# Substitutions in an antibody Fv directed at a bacterial GTP cyclohydrolase

A helical tyrosine, approached by both CDR-L1 and CDR-L3, is the most distinctive residue of this site on a bacterial GTP cyclohydrolase. All structures and binding effects described here are predicted from modelled interfaces, not measured.

Target sequence: MFLIELTYIRDLAYIDSLLRAHNAFLQQHYDAGHFLFSGRKVPREGGLIVANFSSLQAAHEAIQQDPFYQYGAAEYRFIEFAPTRVHPDAQQQFEHVVNNN

Starting Fv, with heavy (HC) and light (LC) chains each numbered sequentially: VH: EVQLVESGGGLIQPGGSLRLSCAASGLTFSRHYMHWVRQAPGKGLEWVSVLESDGFAKYADSVKGRFTISRNNSKNTLYLQMNSLRAEDTAIYYCARRYRNPLDSWGQGTLVTVSS VL: DIQMTQSPSSVSASVGDRVTITCRASQGIIDNLAWYQQKPGKAPQLLIYAASKLQSGVPPRFSGSGSGTDFTLTITSLQPEDFASYYCQQLNMKGPPTFGGGTKVEIK

That tyrosine is target Tyr71. The LC also meets nearby target Arg10 and Tyr14, while the HC covers target His60, Tyr69 and Glu75. Each mutant is built on and compared with the current lead, initially the starting Fv.

## LC Asn32→Ser

When LC Asn32→Ser is introduced, the predicted complex is far weaker. The CDR-L1 asparagine hydrogen-bonds to the backbone of target Tyr71, and serine may be too short to reach this part of the target. The mutant has no reliable pose in which to check this, and Asn32 stays.

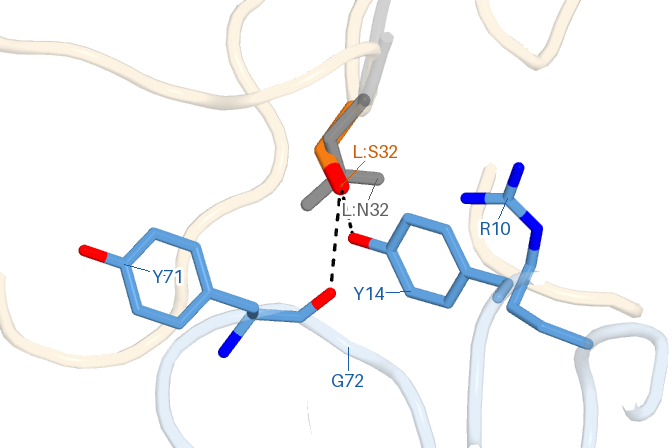
LC Asn32→Ser near target Arg10, Tyr14, Tyr71 and Gly72, with the old side chain gray, the new one orange and target residues blue. Here and below, any dashes link polar atoms that lie close in one sampled model; some don't hold up in repeat predictions, and the text doesn't count them.

## HC Arg98→Tyr

In this binder, HC Arg98→Tyr sharply reduces predicted binding. The CDR-H3 arginine forms a salt bridge with target Glu75, which neutral tyrosine cannot replace. The mutant cannot be placed with confidence, so lost charge and a poorly fitting ring are both possible causes. Arg98 is retained.

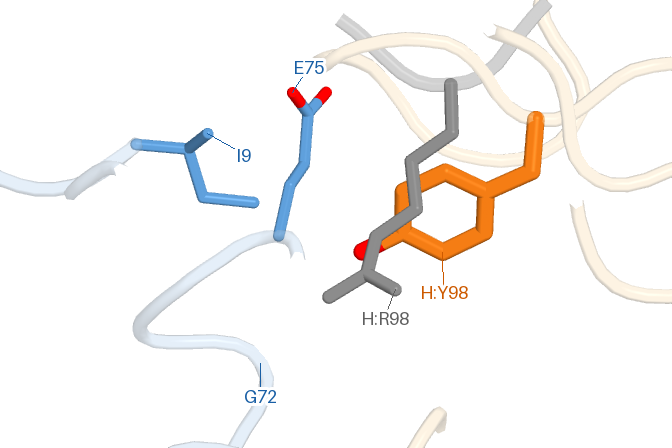
HC Arg98→Tyr with target Ile9, Gly72 and Glu75.

## LC Asp31→Thr

If the Fv carries LC Asp31→Thr, it is expected to bind about as strongly as before. In CDR-L1, aspartate forms a salt bridge with target Arg10 and rests against target Tyr14. Threonine offers only a hydrogen bond to Arg10, and HC Tyr33 loses its bond to the target Tyr76 backbone. A neutral polar partner apparently suffices here, but the lead is unchanged.

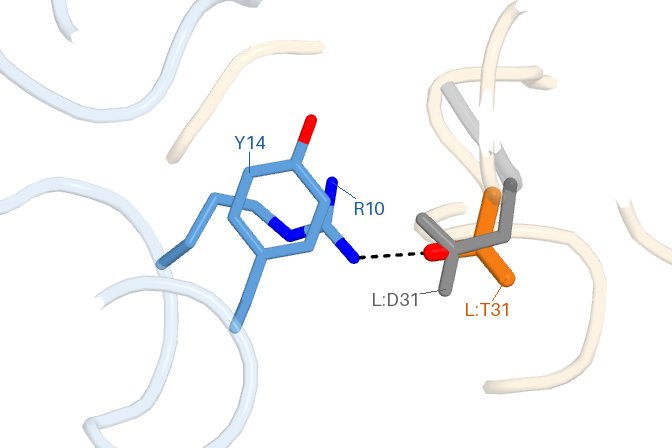
LC Asp31→Thr beside target Arg10 and Tyr14.

## LC Ile30→Asn

The LC Ile30→Asn mutant is predicted to underperform the current lead. This CDR-L1 isoleucine lies against target Tyr14 and Tyr71, whereas asparagine only grazes them and target Leu18. The aromatic patch probably suits a hydrocarbon better than an amide, and Ile30 stays.

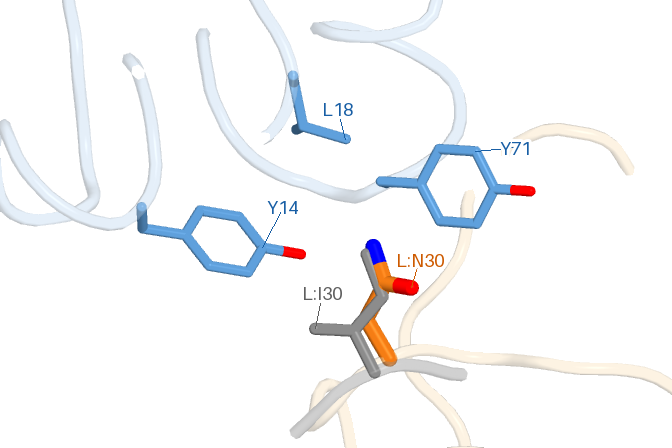
LC Ile30→Asn with target Tyr14, Leu18 and Tyr71.

## HC Arg100→Tyr

HC Arg100→Tyr amounts to a downgrade in predicted binding. The CDR-H3 arginine just brushes target Ile9 and Arg10. Tyrosine makes firmer contact with Ile9, but the bond from HC Tyr33 to the target Tyr76 backbone disappears, as does the salt bridge from HC Arg98 to target Glu75. The new packing may come at the expense of the surrounding fit, and the substitution is dropped.

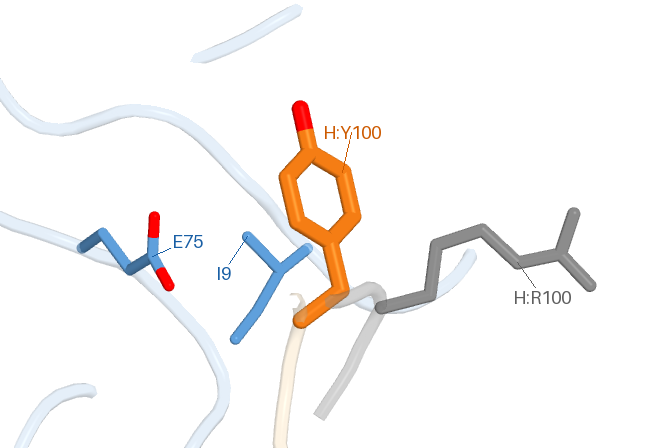
HC Arg100→Tyr near target Ile9 and Glu75.

## LC Ala50→Trp

When LC Ala50→Trp is introduced, the modelled complex is tighter. Alanine in CDR-L2 scarcely reaches target Arg10, but tryptophan lies against it, plausibly because an electron-rich ring suits a cationic side chain. Elsewhere, HC Phe56 gains contact with target Gln57, and LC Asn32 gains a hydrogen bond to target Tyr14.

HC Tyr33 loses its contacts with target Glu75 and Tyr76, and HC Arg98 loses its salt bridge, so that ion pair appears dispensable in this setting. The mutant becomes the current lead.

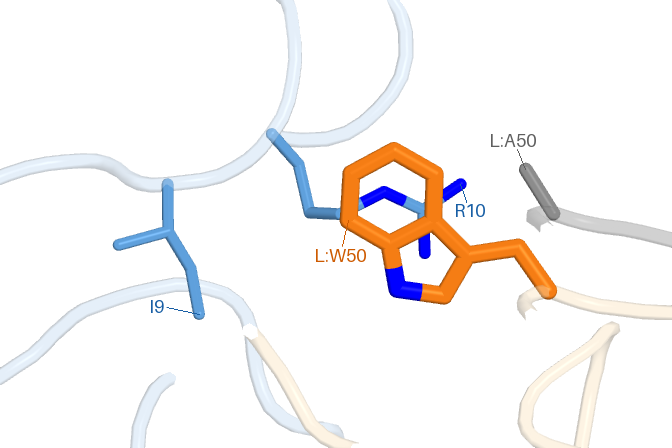
LC Ala50→Trp beside target Ile9 and Arg10.

## HC Ser53→Asp

In the new lead, HC Ser53→Asp leaves predicted binding essentially unaltered. The CDR-H2 serine makes marginal contact with target Tyr76, while aspartate settles against target His60. HC Arg31 also comes close to target Arg77, and repulsion between these like charges may offset any benefit. Ser53 remains.

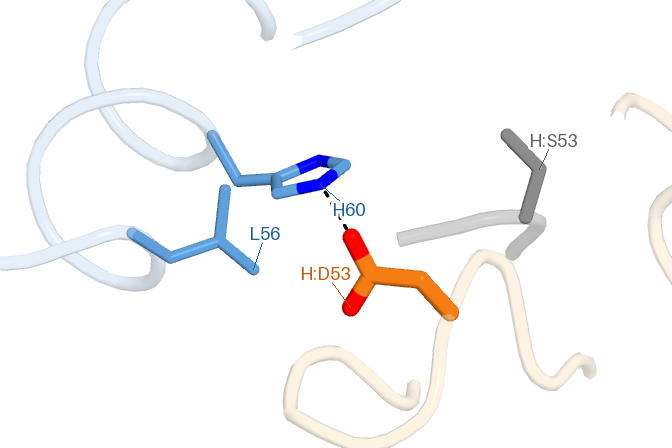
HC Ser53→Asp near target Leu56 and His60, with the old binder superimposed on the new pose.

## LC Trp50→Leu

If the lead carries LC Trp50→Leu, it is expected to bind far less strongly. The ring that covers target Arg10 is removed, and no dependable pose emerges. A branched aliphatic group may be a poor partner for arginine, though lost contact alone is an incomplete explanation, since the starting Fv accommodates alanine. Trp50 is kept.

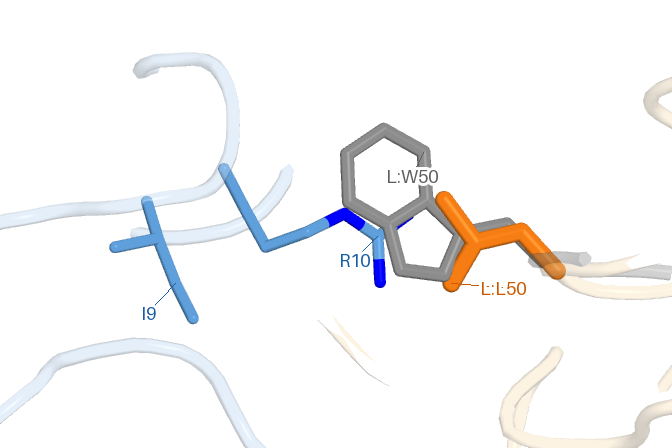
LC Trp50→Leu with target Ile9 and Arg10.

## HC Phe56→Leu

The HC Phe56→Leu mutant is predicted to fall far short of the current lead. This CDR-H2 phenylalanine spreads across target Gln57, His60, Glu61 and Gln64, along one face of a helix. With leucine, the binder's position is uncertain. The broad, flat ring probably matters more than hydrophobicity alone, and Phe56 stays.

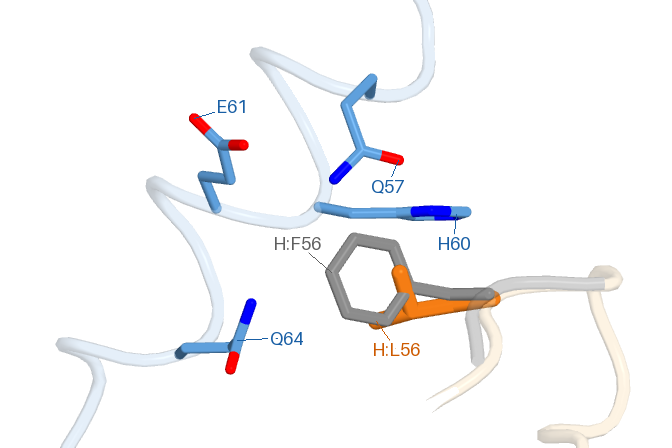
HC Phe56→Leu with target Gln57, His60, Glu61 and Gln64.

## HC Arg100→Met

HC Arg100→Met represents a step down in predicted binding. Methionine presses on target Ile9, which arginine only skims, but HC Glu52 loses its hydrogen bond to target His60. As with tyrosine, closer contact with Ile9 accompanies a loss elsewhere, and the mutant is set aside.

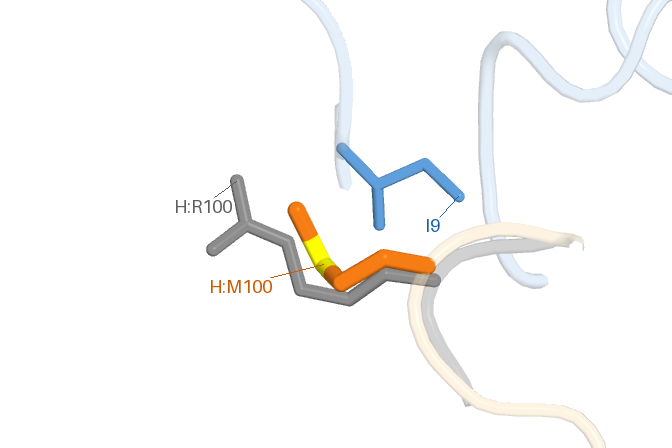
HC Arg100→Met beside target Ile9.

## HC Arg100→Phe

When HC Arg100→Phe is introduced, the computed complex is much weaker. Arginine's light touch on target Ile9 does little to explain this, and the mutant gives no trustworthy pose. Together with tyrosine and methionine, the result suggests that this position prefers a charged, water-compatible side chain to a more hydrophobic one. Arg100 is retained.

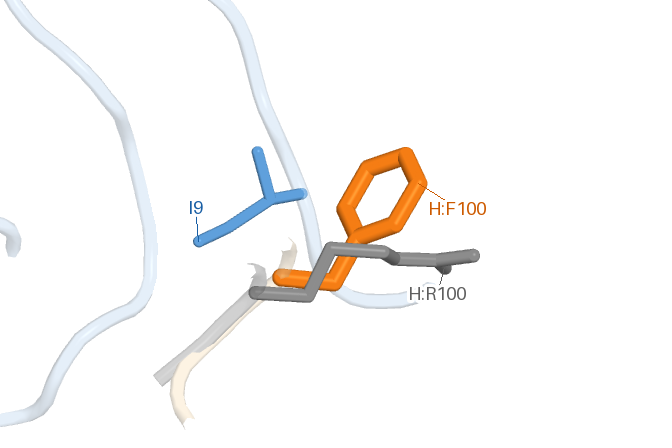
HC Arg100→Phe beside target Ile9.

## LC Gly28→Asn

In this binder, LC Gly28→Asn makes no appreciable difference to predicted binding. Both residues have only glancing contact with target Tyr71, so this CDR-L1 position probably lies too far out to matter much. The lead keeps glycine.

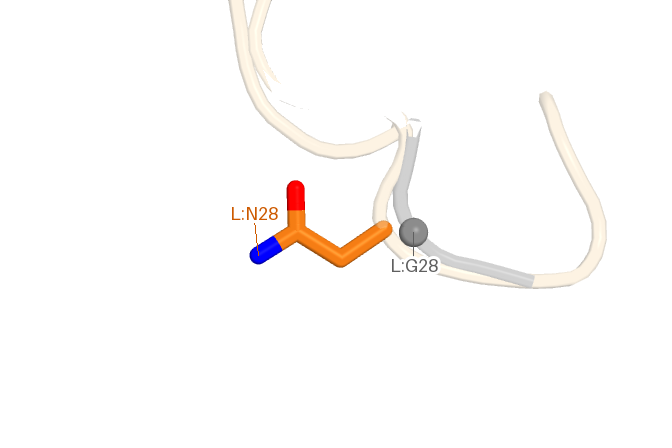
LC Gly28→Asn, with no target residue close enough to be drawn.

## HC Phe29→Leu and HC Ser53→Asn

If the lead carries both HC Phe29→Leu and HC Ser53→Asn, it is expected to bind more strongly. Position 29, in CDR-H1, has no persistent target contact with either side chain. At position 53, asparagine turns serine's marginal contact into a hydrogen bond with the backbone of target Tyr76, a strand residue.

That bond is a plausible contributor, but Leu29 could act indirectly through loop shape, and neither substitution is tested alone. Both pass into the current lead.

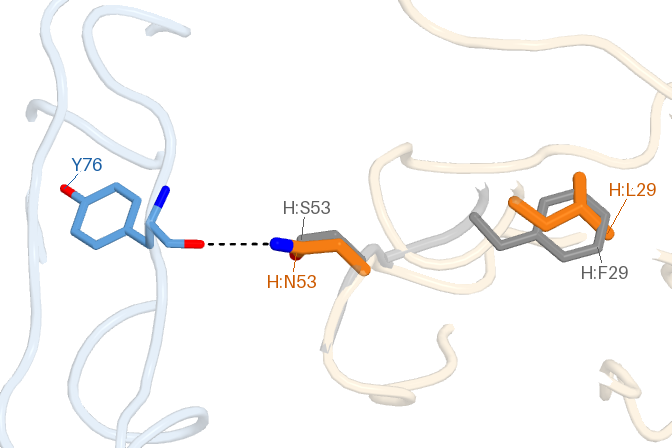
HC Phe29→Leu and HC Ser53→Asn, shown with target Tyr76.

## LC Asn92→Leu

The LC Asn92→Leu mutant is predicted to outperform the current lead. Both side chains rest on target Tyr71 from CDR-L3, but leucine probably matches the ring better and costs less to remove from water. LC Lys94 gains a hydrogen bond to Tyr71, while LC Asn32 gives up its bond to that residue's backbone. This mutant takes over as the lead.

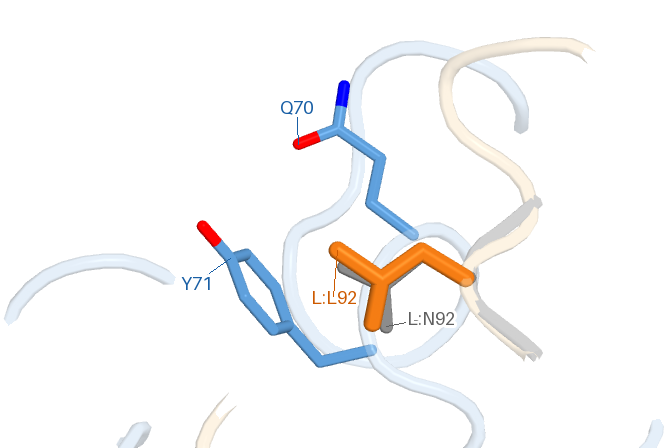
LC Asn92→Leu beside target Gln70 and Tyr71.

## LC Leu92→Ile

LC Leu92→Ile is a setback for predicted binding. Isoleucine still contacts target Tyr71, but HC Asn101 in CDR-H3 loses both its packing and its hydrogen bond with the target Gly72 backbone. Because the two side chains are isomers, shape is the likely cause, with branching nearer the backbone perhaps shifting the fit. Leu92 stays.

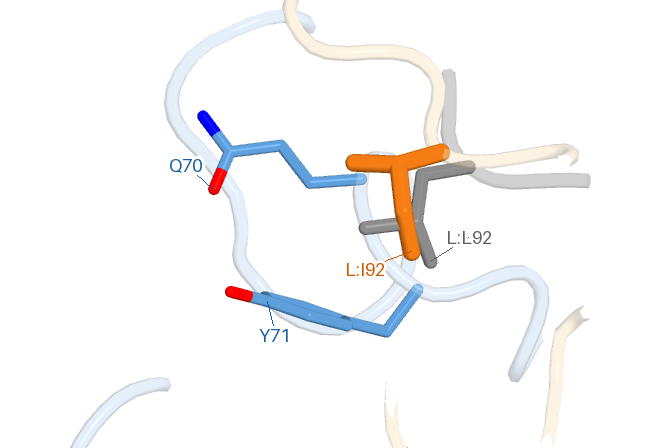
LC Leu92→Ile beside target Gln70 and Tyr71.

## LC Leu92→Tyr

When LC Leu92→Tyr is introduced, the predicted complex is far weaker. Tyrosine extends the contact from target Tyr71 to Gln70, and LC Asn32 now leans on Tyr71. However, HC Asn101 again disengages from target Gly72, and LC Lys94 loses its bond to Tyr71. The ring appears too bulky to leave its neighbors in place, so leucine is retained.

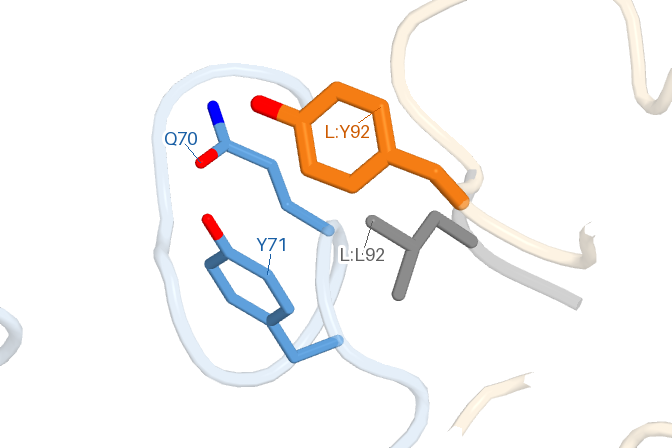
LC Leu92→Tyr beside target Gln70 and Tyr71.

## HC Asn53→Met and LC Trp50→Glu

In this binder, HC Asn53→Met together with LC Trp50→Glu leaves predicted binding about the same. Methionine trades the hydrogen bond to the target Tyr76 backbone for contact with target Glu75. Glutamate still lies against target Arg10 and adds a salt bridge, while LC Lys94 loses its bond to target Tyr71.

Charge pairing may stand in for the aromatic ring, although the paired substitutions could conceal opposing effects. Neither is adopted.

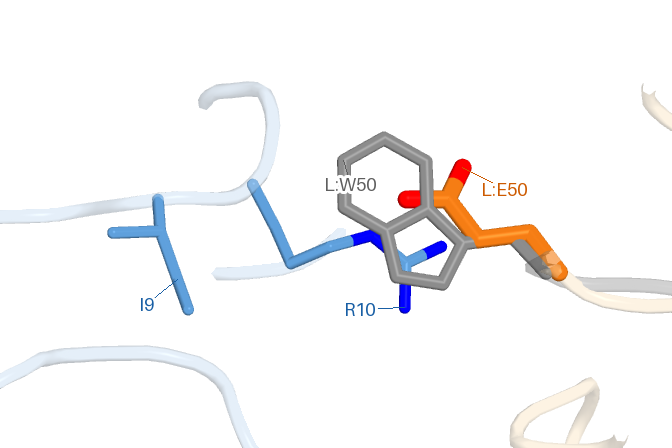
LC Trp50→Glu, from the mutant also carrying HC Asn53→Met, with target Ile9 and Arg10.

## The final design

The best design carries HC Phe29→Leu, HC Ser53→Asn, LC Ala50→Trp and LC Asn92→Leu. Its interface is modelled with confidence, and it is predicted to bind far better than the starting Fv.

Final sequence: VH: EVQLVESGGGLIQPGGSLRLSCAASGLTLSRHYMHWVRQAPGKGLEWVSVLENDGFAKYADSVKGRFTISRNNSKNTLYLQMNSLRAEDTAIYYCARRYRNPLDSWGQGTLVTVSS VL: DIQMTQSPSSVSASVGDRVTITCRASQGIIDNLAWYQQKPGKAPQLLIYWASKLQSGVPPRFSGSGSGTDFTLTITSLQPEDFASYYCQQLLMKGPPTFGGGTKVEIK

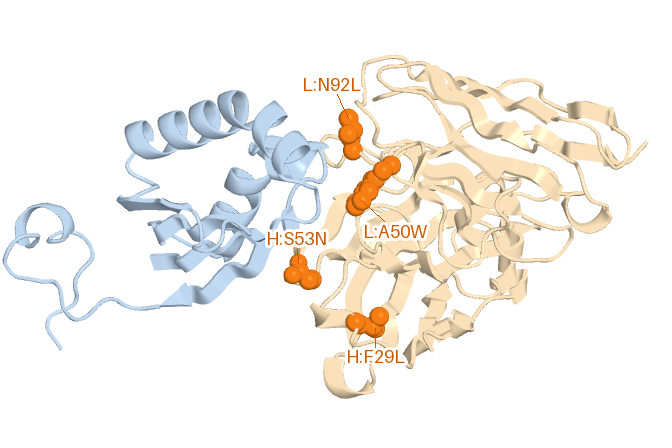
The whole final complex, with the target pale blue, the binder pale orange and side chains that differ from the start as orange spheres.

## What the predictions favor

Around target Tyr71 and Tyr14, the predictions favor aliphatic side chains of the right shape, namely LC Ile30 and Leu92, supported by hydrogen bonds from LC Asn32 and Lys94. Target Arg10 is best met by tryptophan, or possibly glutamate, at LC 50, with aspartate or threonine at LC 31. The helix bearing target His60 favors the broad ring of HC Phe56.

HC Asn53 and Asn101 supply amides to the target backbone at Tyr76 and Gly72. HC Glu52, HC Lys58 and LC Met93 engage target Tyr69 in both the starting and final models, although none is varied.

The predictions disfavor leucine at LC 50 or HC 56, asparagine at LC 30, serine at LC 32, isoleucine or tyrosine at LC 92, tyrosine at HC 98, and hydrophobic replacements for HC Arg100. Added contact is not enough at this site, since several mutants that gain packing lose hydrogen bonds elsewhere and are predicted to bind more weakly.